# Nanobody design against a FeoA-like domain

The target is the ferrous iron transporter FeoA-like domain-containing protein from Chloroflexota.

Target sequence: MKQESTSPSNTLPLSLTPQGETVLIEQIRGGKKMRQRLMDLGLNQGARIRIIKNEMPGPLIIAVKKDGRLALGRGMSQKIMVTLVREDNPSGEK

Starting nanobody, numbered sequentially along the chain: QVQLVESGGGLVQAGGSLRLSCAASGRTSSIKTMGWFRQAQGKEREFVATIFLENGSIYYTNSVKGRFTISRDDATNTVYLQMNSLKPEDTAIYYCAAVLLVTDSSTGRRNLYMYWGQGTQVTVSS

Modelled complex:
């Protein structure tokens, strides 16, 4: 018998994602106002984002569409659920 | 391919202290992030604290700042949560979590995985 807590998940909060990784937004767990604000910034389900800086002190810094960098509060980033973009060999492709 | 084993939970009076431990075994070199979550009866699991192993950066949820301290021992792959000034609202099952970046040796494909421990109960009586 296998318990849920011992099985890995491929979906995780954005706030815990290692710096330098590229992920897809799977779900936003915030209220309607928060979801709309994030969507206006290009942070909708299926959006690709790259983690630029995930260090203390300070907010999570991400890149959207390679041209835009955003600062997200840690509380907000905890409500954005992501999965790793299936990647090829990263050398030369960033 | 990582196992996480929490310990150190128990019953404590309000104002007291507990220290939780999370020992990681298995493919521990792939761990990038470790942290603690908690789930009170009838509530969603919520984030408590995290430590990023590459740069040592630490983040706490607001309700525990100044009272809880996360730390690690790289030699034993163990992460700790020192909980001081405990309140009844800290009562929950505390879960250790680890984020791994795993590269498949046959394909070169990289994946992120989040592993959970079984949890340890913390009960703070008033």
């Amino acid at each position: 018998m296998k318990q849920e807590s011992t099985s890995p998940s491929n979906t995780l909060p954005l706030s815990l994602t290692p710096q330098g990784e590229t992920v897809l937004i799977e779900q936003i767990r915030g209220g309607k106002k928060m979801r709309q604000r994030l969507m206006d910034l290009g942070l909708n389900q299926g959006a690709r984002i790259r983690i630029i800086k995930n260090e203390m002190p300070g907010p999570l810094i991400i890149a959207v569409k390679k041209d835009g960098r955003l600062a997200l509060g840690r509380g907000m980033s905890q409500k954005i659920m992501v999965t790793l973009v299936r990647e090829d060999n990263p050398s030369g492709e960033k | 391919q990582v196992q996480l084993v929490e310990s150190g939970g128990g019953l404590v009076q309000a104002g007291g202290s507990l220290r939780l431990s999370c020992a990681a075994s298995g493919r521990t070199s792939s761990i990038k992030t470790m942290g603690w979550f908690r789930q009170a009866q009838g509530k969603e699991r919520e984030f408590v604290a995290t430590i990023f192993l590459e740069n040592g950066s630490i983040y706490y949820t607001n309700s525990v700042k100044g009272r809880f301290t996360i730390s690690r021992d790289d030699a034993t792959n163990t992460v700790y949560l020192q909980m001081n000034s405990l309140k009844p609202e800290d009562t929950a099952i505390y879960y250790c979590a680890a984020v791994l970046l795993v590269t498949d040796s046959s394909t070169g494909r990289r994946n992120l995985y989040m592993y959970w421990g079984q949890g340890t109960q913390v009960t703070v009586s008033s």

All the structures here are models, and every gain, loss or lack of change in binding is computed rather than measured.

## 1. S57Q, I58V, Y59F and Y115M

We begin mostly in the binder's CDR2. Ser57 hydrogen-bonds to the backbone of target Met56 and meets Glu55, Ile58 grazes that methionine, and Tyr59 lies against it and target Arg74. In CDR3, Tyr115 rests on target Pro8.

Together, the substitutions are predicted to be harmful. The mutant cannot be placed reliably, so contacts offer no explanation, and we keep the starting design.

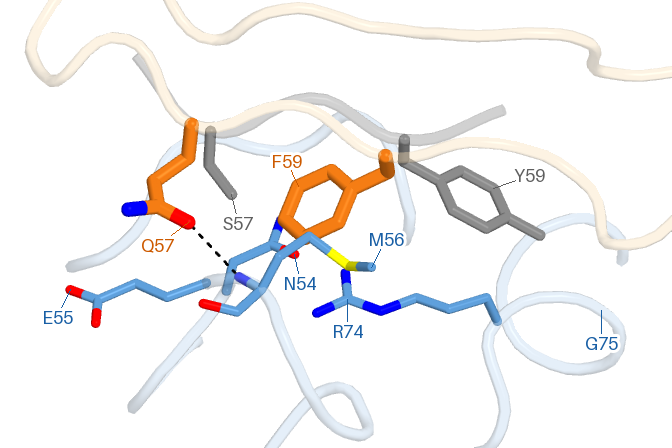
Y59F and S57Q near target Glu55, Met56 and Arg74, with old side chains gray, new ones orange and target residues blue. Only one of the repeated predictions is pictured each time, with dashes for its possible hydrogen bonds; only those that persist from model to model count as bonds in the text.

## 2. R109H and R110N

These two CDR3 arginines have opposite surroundings: Arg109 sits near the like charge of target Arg86, while Arg110 forms a salt bridge with target Glu21.

Replacing both is predicted to be harmful, and the binding geometry becomes uncertain. Asparagine cannot make a salt bridge, which may outweigh any repulsion relieved next door.

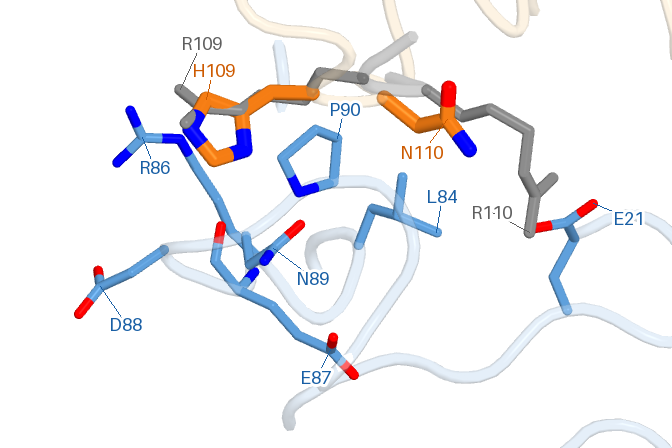
R109H and R110N beside target Glu21, Leu84 and Arg86.

## 3. I58T and R109Q

Here the binder loses Ile58, at the edge of target Met56, and Arg109, near target Arg86.

The prediction is that this is harmless, though we do not adopt it. Both new residues touch those same partners lightly, and binder Thr50 and Met114 now reach target Leu16. Arg109 appears dispensable, which points toward Arg110 in the previous mutant.

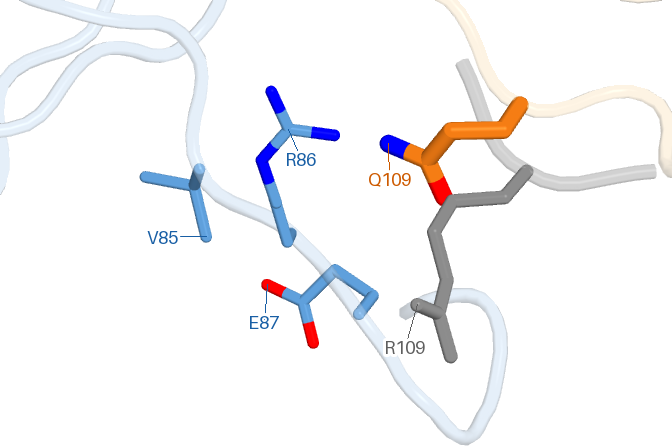
R109Q near target Val85, Arg86 and Glu87.

## 4. T33M, V99A, L101R and R110Y

In CDR1, Thr33 hydrogen-bonds to the backbone of target Leu16. In CDR3, Val99 nestles against target Leu12 and Leu16, while Leu101 and Arg110 both meet target Glu21.

This set is predicted to be very harmful, with no dependable placement. Shrinking a hydrophobic contact and removing the salt bridge could each contribute, and the new arginine evidently does not rescue the mutant.

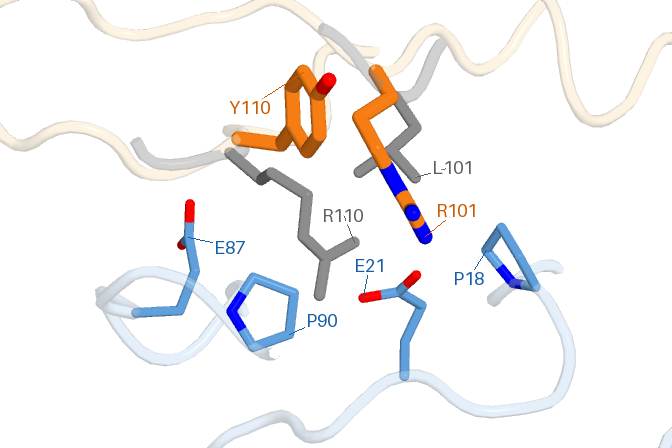
R110Y and L101R overlaid on the earlier design's pose, near target Pro18 and Glu21.

## 5. L101V, R109Q, M114D and Y115L

Now we stay within CDR3. Met114 makes a backbone hydrogen bond with target Ser9 and touches Leu12 and Pro13. Leu101, Arg109 and Tyr115 face target Glu21, Arg86 and Pro8, respectively.

The predicted effect is strongly harmful, and no clear complex emerges. Aspartate is one suspect, since a charge among nonpolar side chains gives up water for little return.

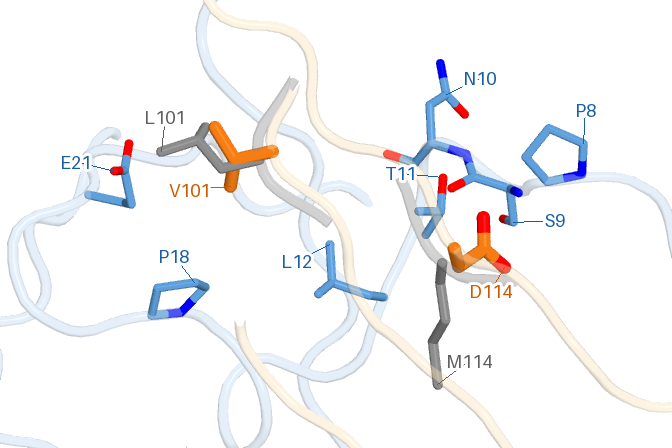
M114D and L101V overlaid on the earlier design's pose, near target Ser9, Leu12 and Glu21.

## 6. T33P, R110T, N111P and M114P

Binder Thr33, Arg110 and Met114 make polar links to target Leu16, Glu21 and Ser9, respectively, and Asn111 brushes target Leu84.

Changing them all is predicted to be very harmful, leaving the pose unresolved. Proline restricts the backbone and has no amide hydrogen to donate, so it may disrupt the pairing with target Ser9. The salt-bridging arginine is gone too.

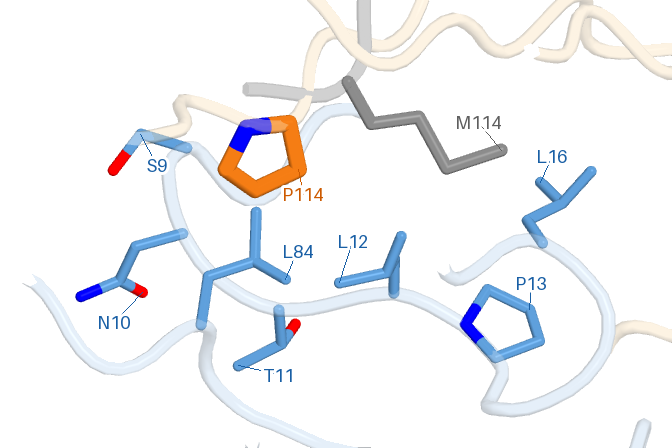
M114P among target Ser9, Leu12, Pro13 and Leu16.

## 7. I58L and L101S

Binder Ile58 only skims target Met56, while Leu101 leans on target Glu21.

This pair is predicted to be harmless, and the starting design stays. Leu58 keeps the light touch and Ser101 has no lasting contact, but binder Leu112 reaches target Glu21, and Thr50 and Met114 reach target Leu16. Neighbors may be compensating for the smaller side chain.

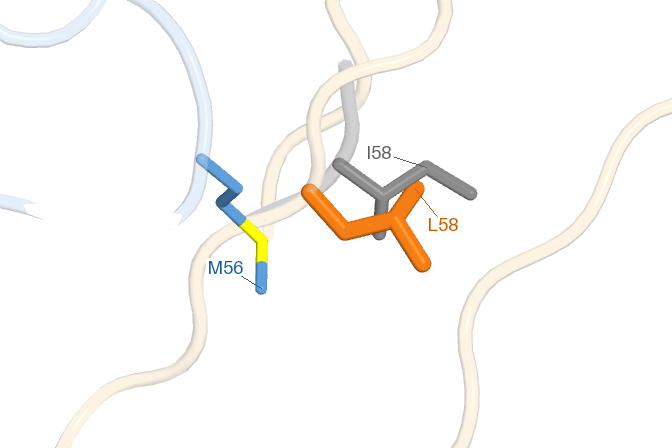
I58L next to target Met56.

## 8. T33V and Y113L

Binder Thr33 offers a hydrogen bond to the backbone of target Leu16, and Tyr113 sits against target Pro8.

The mutant is predicted to be helpful, and it becomes the best design so far. Val33, lacking a hydroxyl, now just grazes target Leu16, while Leu113 touches both target Pro8 and Asn10. Leucine may fit this loop better, or valine may suit its nonpolar surroundings; we cannot separate the two.

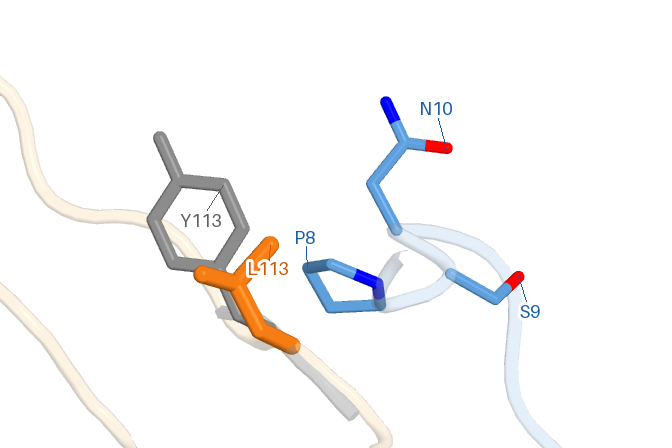
Y113L alongside target Pro8, Ser9 and Asn10.

## 9. K32H, S57E, L101M and L113F

On this new background, Lys32 touches target Pro18, and Ser57 meets target Glu55 and Met56. Leu101 skims target Glu21 and Leu84, and Leu113 covers target Pro8 and Asn10.

These substitutions are predicted to be very harmful, and the model settles on no trustworthy arrangement. Binder Glu57 would put a negative charge beside target Glu55, so repulsion is one plausible cause.

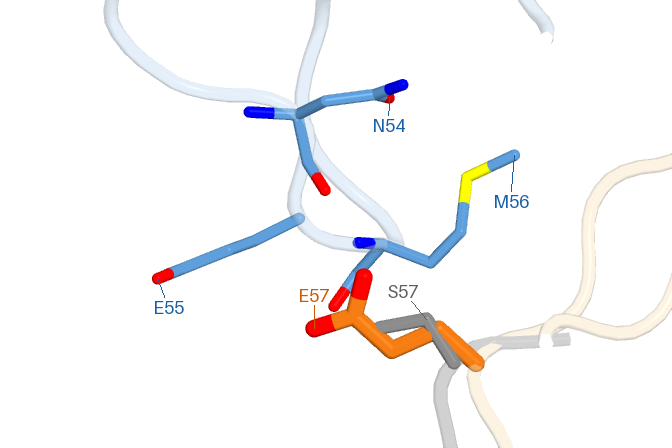
S57E near target Asn54, Glu55 and Met56.

## 10. S57N, Y59I, R109Q and M114L

In CDR2, Ser57 bonds to the backbone of target Met56, and Tyr59 touches target Arg74. In CDR3, Arg109 abuts target Arg86, and Met114 contacts target Ser9, Leu12, Pro13 and Leu16.

We carry this combination forward, because it is predicted to be helpful. Asn57 hydrogen-bonds to target Glu55 and the Asn54 backbone, and Ile59 spans target Asn54, Glu55, Met56 and Arg74. Gln109 meets target Arg86 without repulsion, and Leu114 retains target Ser9 and Leu12.

Elsewhere, binder Phe47 gains a backbone hydrogen bond to target Gln78, and Val33 reaches target Pro18 as Lys32 and Leu112 leave it. A closer CDR2 fit may explain the gain, though no substitution is isolated.

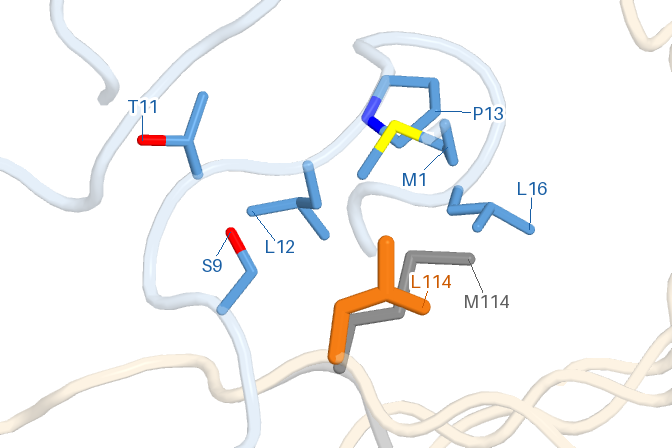
M114L near target Ser9, Leu12, Pro13 and Leu16.

## 11. T50D, N57K, V99L and N111G

Binder Thr50 and Val99 both press on target Leu16, with Val99 also meeting Leu12. Asn57 bonds to target Asn54 and Glu55, and Asn111 brushes target Leu84.

Here the prediction is strongly harmful, with no reliable pose. Lysine might pair with target Glu55, but aspartate and a larger leucine could both disturb the fit around target Leu16.

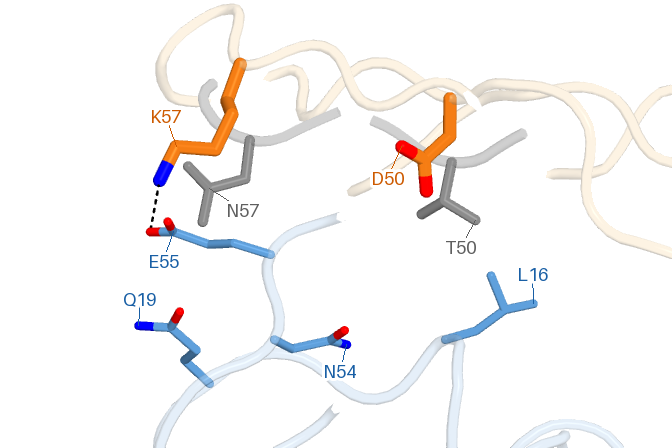
N57K and T50D near target Leu16, Asn54 and Glu55.

## 12. F52Q, I58Y, L112I and L114H

Binder Phe52 covers target Leu16, Thr17, Pro18 and Asn54, and Ile58 grazes target Met56. Leu112 and Leu114 share target Leu12, and also meet target Leu84 and Ser9, respectively.

The mutant is predicted to be very harmful, and its placement is uncertain. Glutamine and histidine bring polar groups to two largely hydrophobic contacts, which probably suits neither.

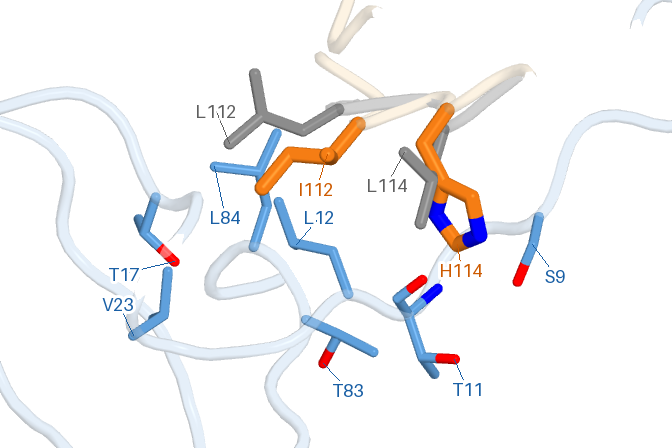
L114H and L112I near target Ser9, Leu12 and Leu84.

## 13. N57S, N111W, L114M and Y115S

Two substitutions restore starting residues, at Asn57 beside target Glu55 and Leu114 beside target Leu12. The others replace Asn111, near target Leu84, and Tyr115, on target Pro8.

Again we get a very harmful prediction and no convincing complex. Serine and methionine were accommodated earlier, so suspicion leans toward the bulky tryptophan or the loss of the tyrosine ring.

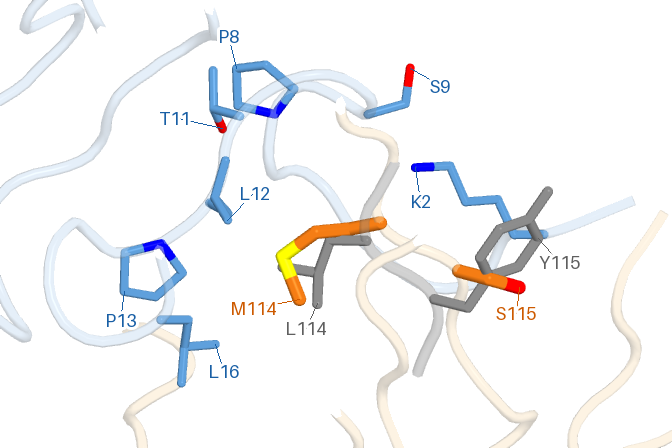
L114M and Y115S near target Pro8, Ser9 and Leu12.

## 14. K32R and N111R

Binder Lys32 now has no persistent target contact, and Asn111 only skirts target Leu84.

Arginine at both positions is predicted to be harmless, so the best design so far stands. Arg32 finds no steady partner and Arg111 keeps the glancing contact, suggesting that both lie at the rim.

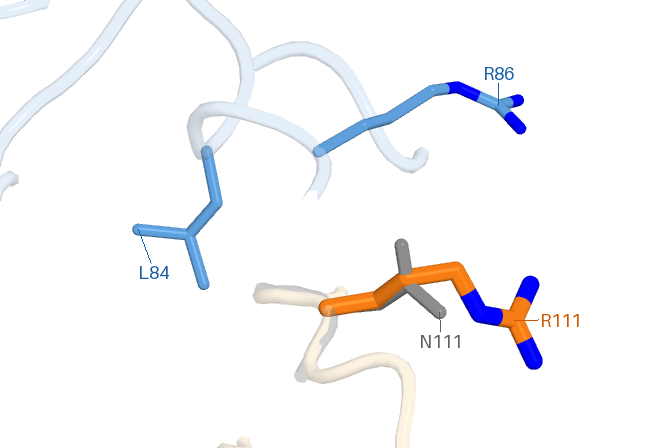
N111R near target Leu84 and Arg86.

## 15. F52Y and L113I

These are conservative substitutions at binder Phe52, over target Leu16, Thr17, Pro18 and Asn54, and Leu113, against target Pro8 and Asn10.

They are predicted to be harmful. Tyr52 gains hydrogen bonds to target Asn54 and the Ser15 backbone but loses Leu16 and Thr17. Ile113 only brushes target Pro8 and Ser9. The added hydrogen bonds apparently do not repay the lost packing.

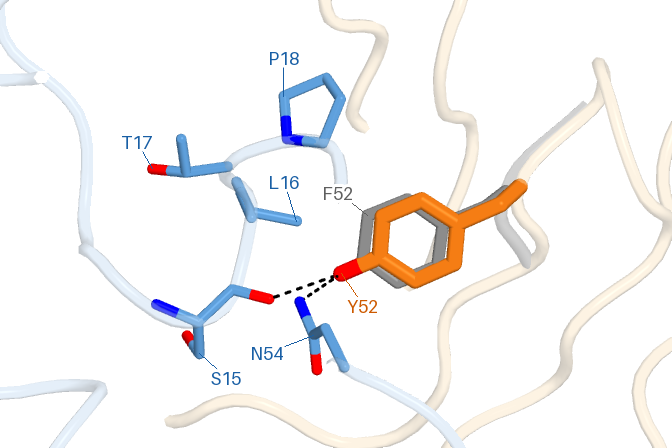
F52Y among target Ser15, Leu16, Thr17, Pro18 and Asn54.

## 16. F52M, I58V, I59V and Y115T

Each side chain gets smaller here. Phe52 covers target Leu16 through Pro18 and Asn54, Ile58 skims target Met56, Ile59 spans target Asn54 through Met56 and Arg74, and Tyr115 meets target Pro8.

The result is predicted to be very harmful. Met52 retains only target Asn54, while Val59 loses that residue and Asn57 loses its bond to it. Val58 stays marginal, and Thr115 still reaches target Pro8. Thinner CDR2 packing is the likely cost.

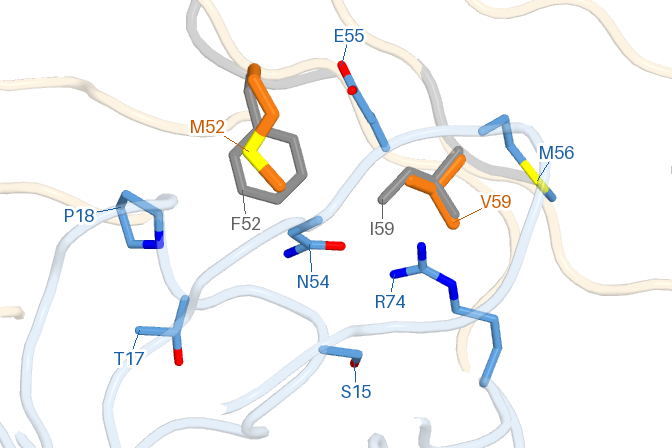
I59V and F52M near target Pro18, Asn54, Met56 and Arg74.

## 17. K32R and N55S

Binder Lys32 has no regular partner, and Asn55 in CDR2 lightly touches target Gln19.

We expect this pair to be harmless, and it is not adopted. Neither new residue holds a target contact. Binder Asn57 loses its hydrogen bond to target Glu55, so that bond seems dispensable on its own.

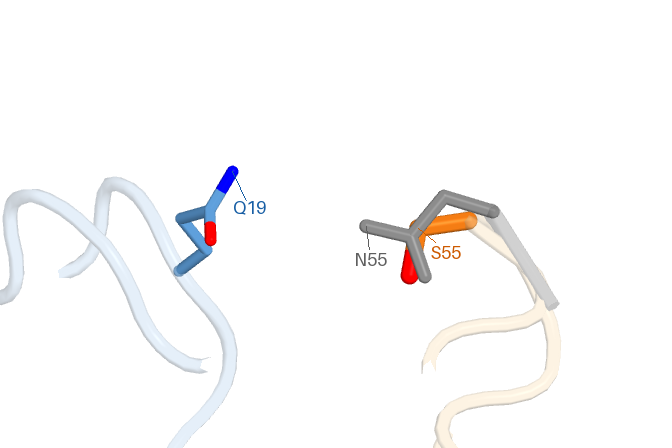
N55S near target Gln19.

## 18. V33I and L114E

Binder Val33 rests on target Pro18, while Leu114 lies against target Leu12 and pairs with the Ser9 backbone.

The substitutions are predicted to be very harmful, with no credible pose. Isoleucine could crowd its site, but glutamate fits a pattern: every mutant with a charged or polar side chain at binder position 114 has fared badly.

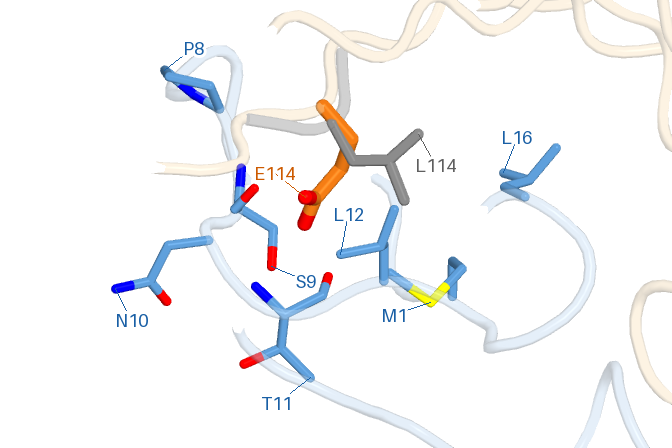
L114E overlaid on the earlier design's pose, near target Ser9, Leu12 and Leu16.

## 19. I31L, K32R, N55S and I58T

Ile31 and Lys32 in CDR1 have no sustained target contacts. In CDR2, Asn55 and Ile58 graze target Gln19 and Met56, respectively.

This mutant is predicted to be helpful, and we keep it. Thr58 makes a backbone-to-backbone hydrogen bond with target Met56, while the other new residues have no steady contacts. Binder Val33 gains target Leu16, Phe47 reaches target Ser15, and Thr50 bonds to that serine's backbone, although Asn57 loses its bond to target Asn54.

K32R with N55S was harmless, which points toward I31L, I58T or the combination. Since I58T brought no gain in mutant 3, its effect may depend on the remodeled CDR2.

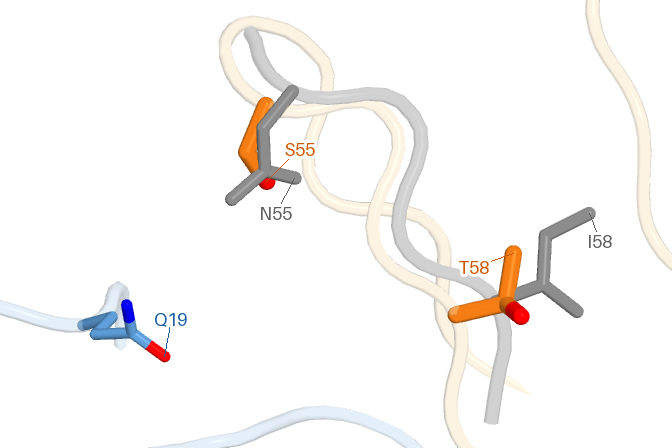
I58T and N55S, with target Gln19 shown.

## What this target wants

Mutant 19 is the best overall, combining the substitutions of mutants 8, 10 and 19. Its modeled interface is confident, and it is predicted to bind far better than the start.

Final sequence: QVQLVESGGGLVQAGGSLRLSCAASGRTSSLRVMGWFRQAQGKEREFVATIFLESGNTIYTNSVKGRFTISRDDATNTVYLQMNSLKPEDTAIYYCAAVLLVTDSSTGQRNLLLYWGQGTQVTVSS

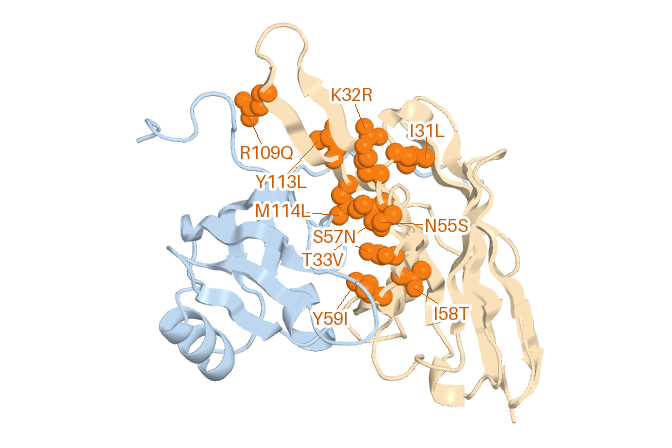
The final complex, with the target pale blue, the binder pale orange and side chains that differ from the start as orange spheres.

The predictions favor a mostly hydrophobic surface around target Leu12, Leu16 and Pro18, supplied by binder Val33, Phe37, Phe52, Val99, Leu112 and Leu114. Position 52 does best with phenylalanine, and position 114 with leucine or methionine, its backbone paired with target Ser9. Binder Leu113 and Tyr115 cover target Pro8.

Around target Asn54 through Met56, they favor neutral, polar Asn57 and Thr58 beside hydrophobic Ile59, which also reaches target Arg74. Binder Phe47 and Thr50 secure target Ser15, and Arg110 supplies the positive charge for target Glu21. Binder positions 32, 55, 101 and 109 tolerate some change.

Because the substitutions came in groups, the warnings are inferences. The predictions argue against charge, polarity or proline at binder position 114, acidic residues at 50 or 57, smaller side chains at 52 and 59, giving up Arg110, and trading close packing for extra hydrogen bonds.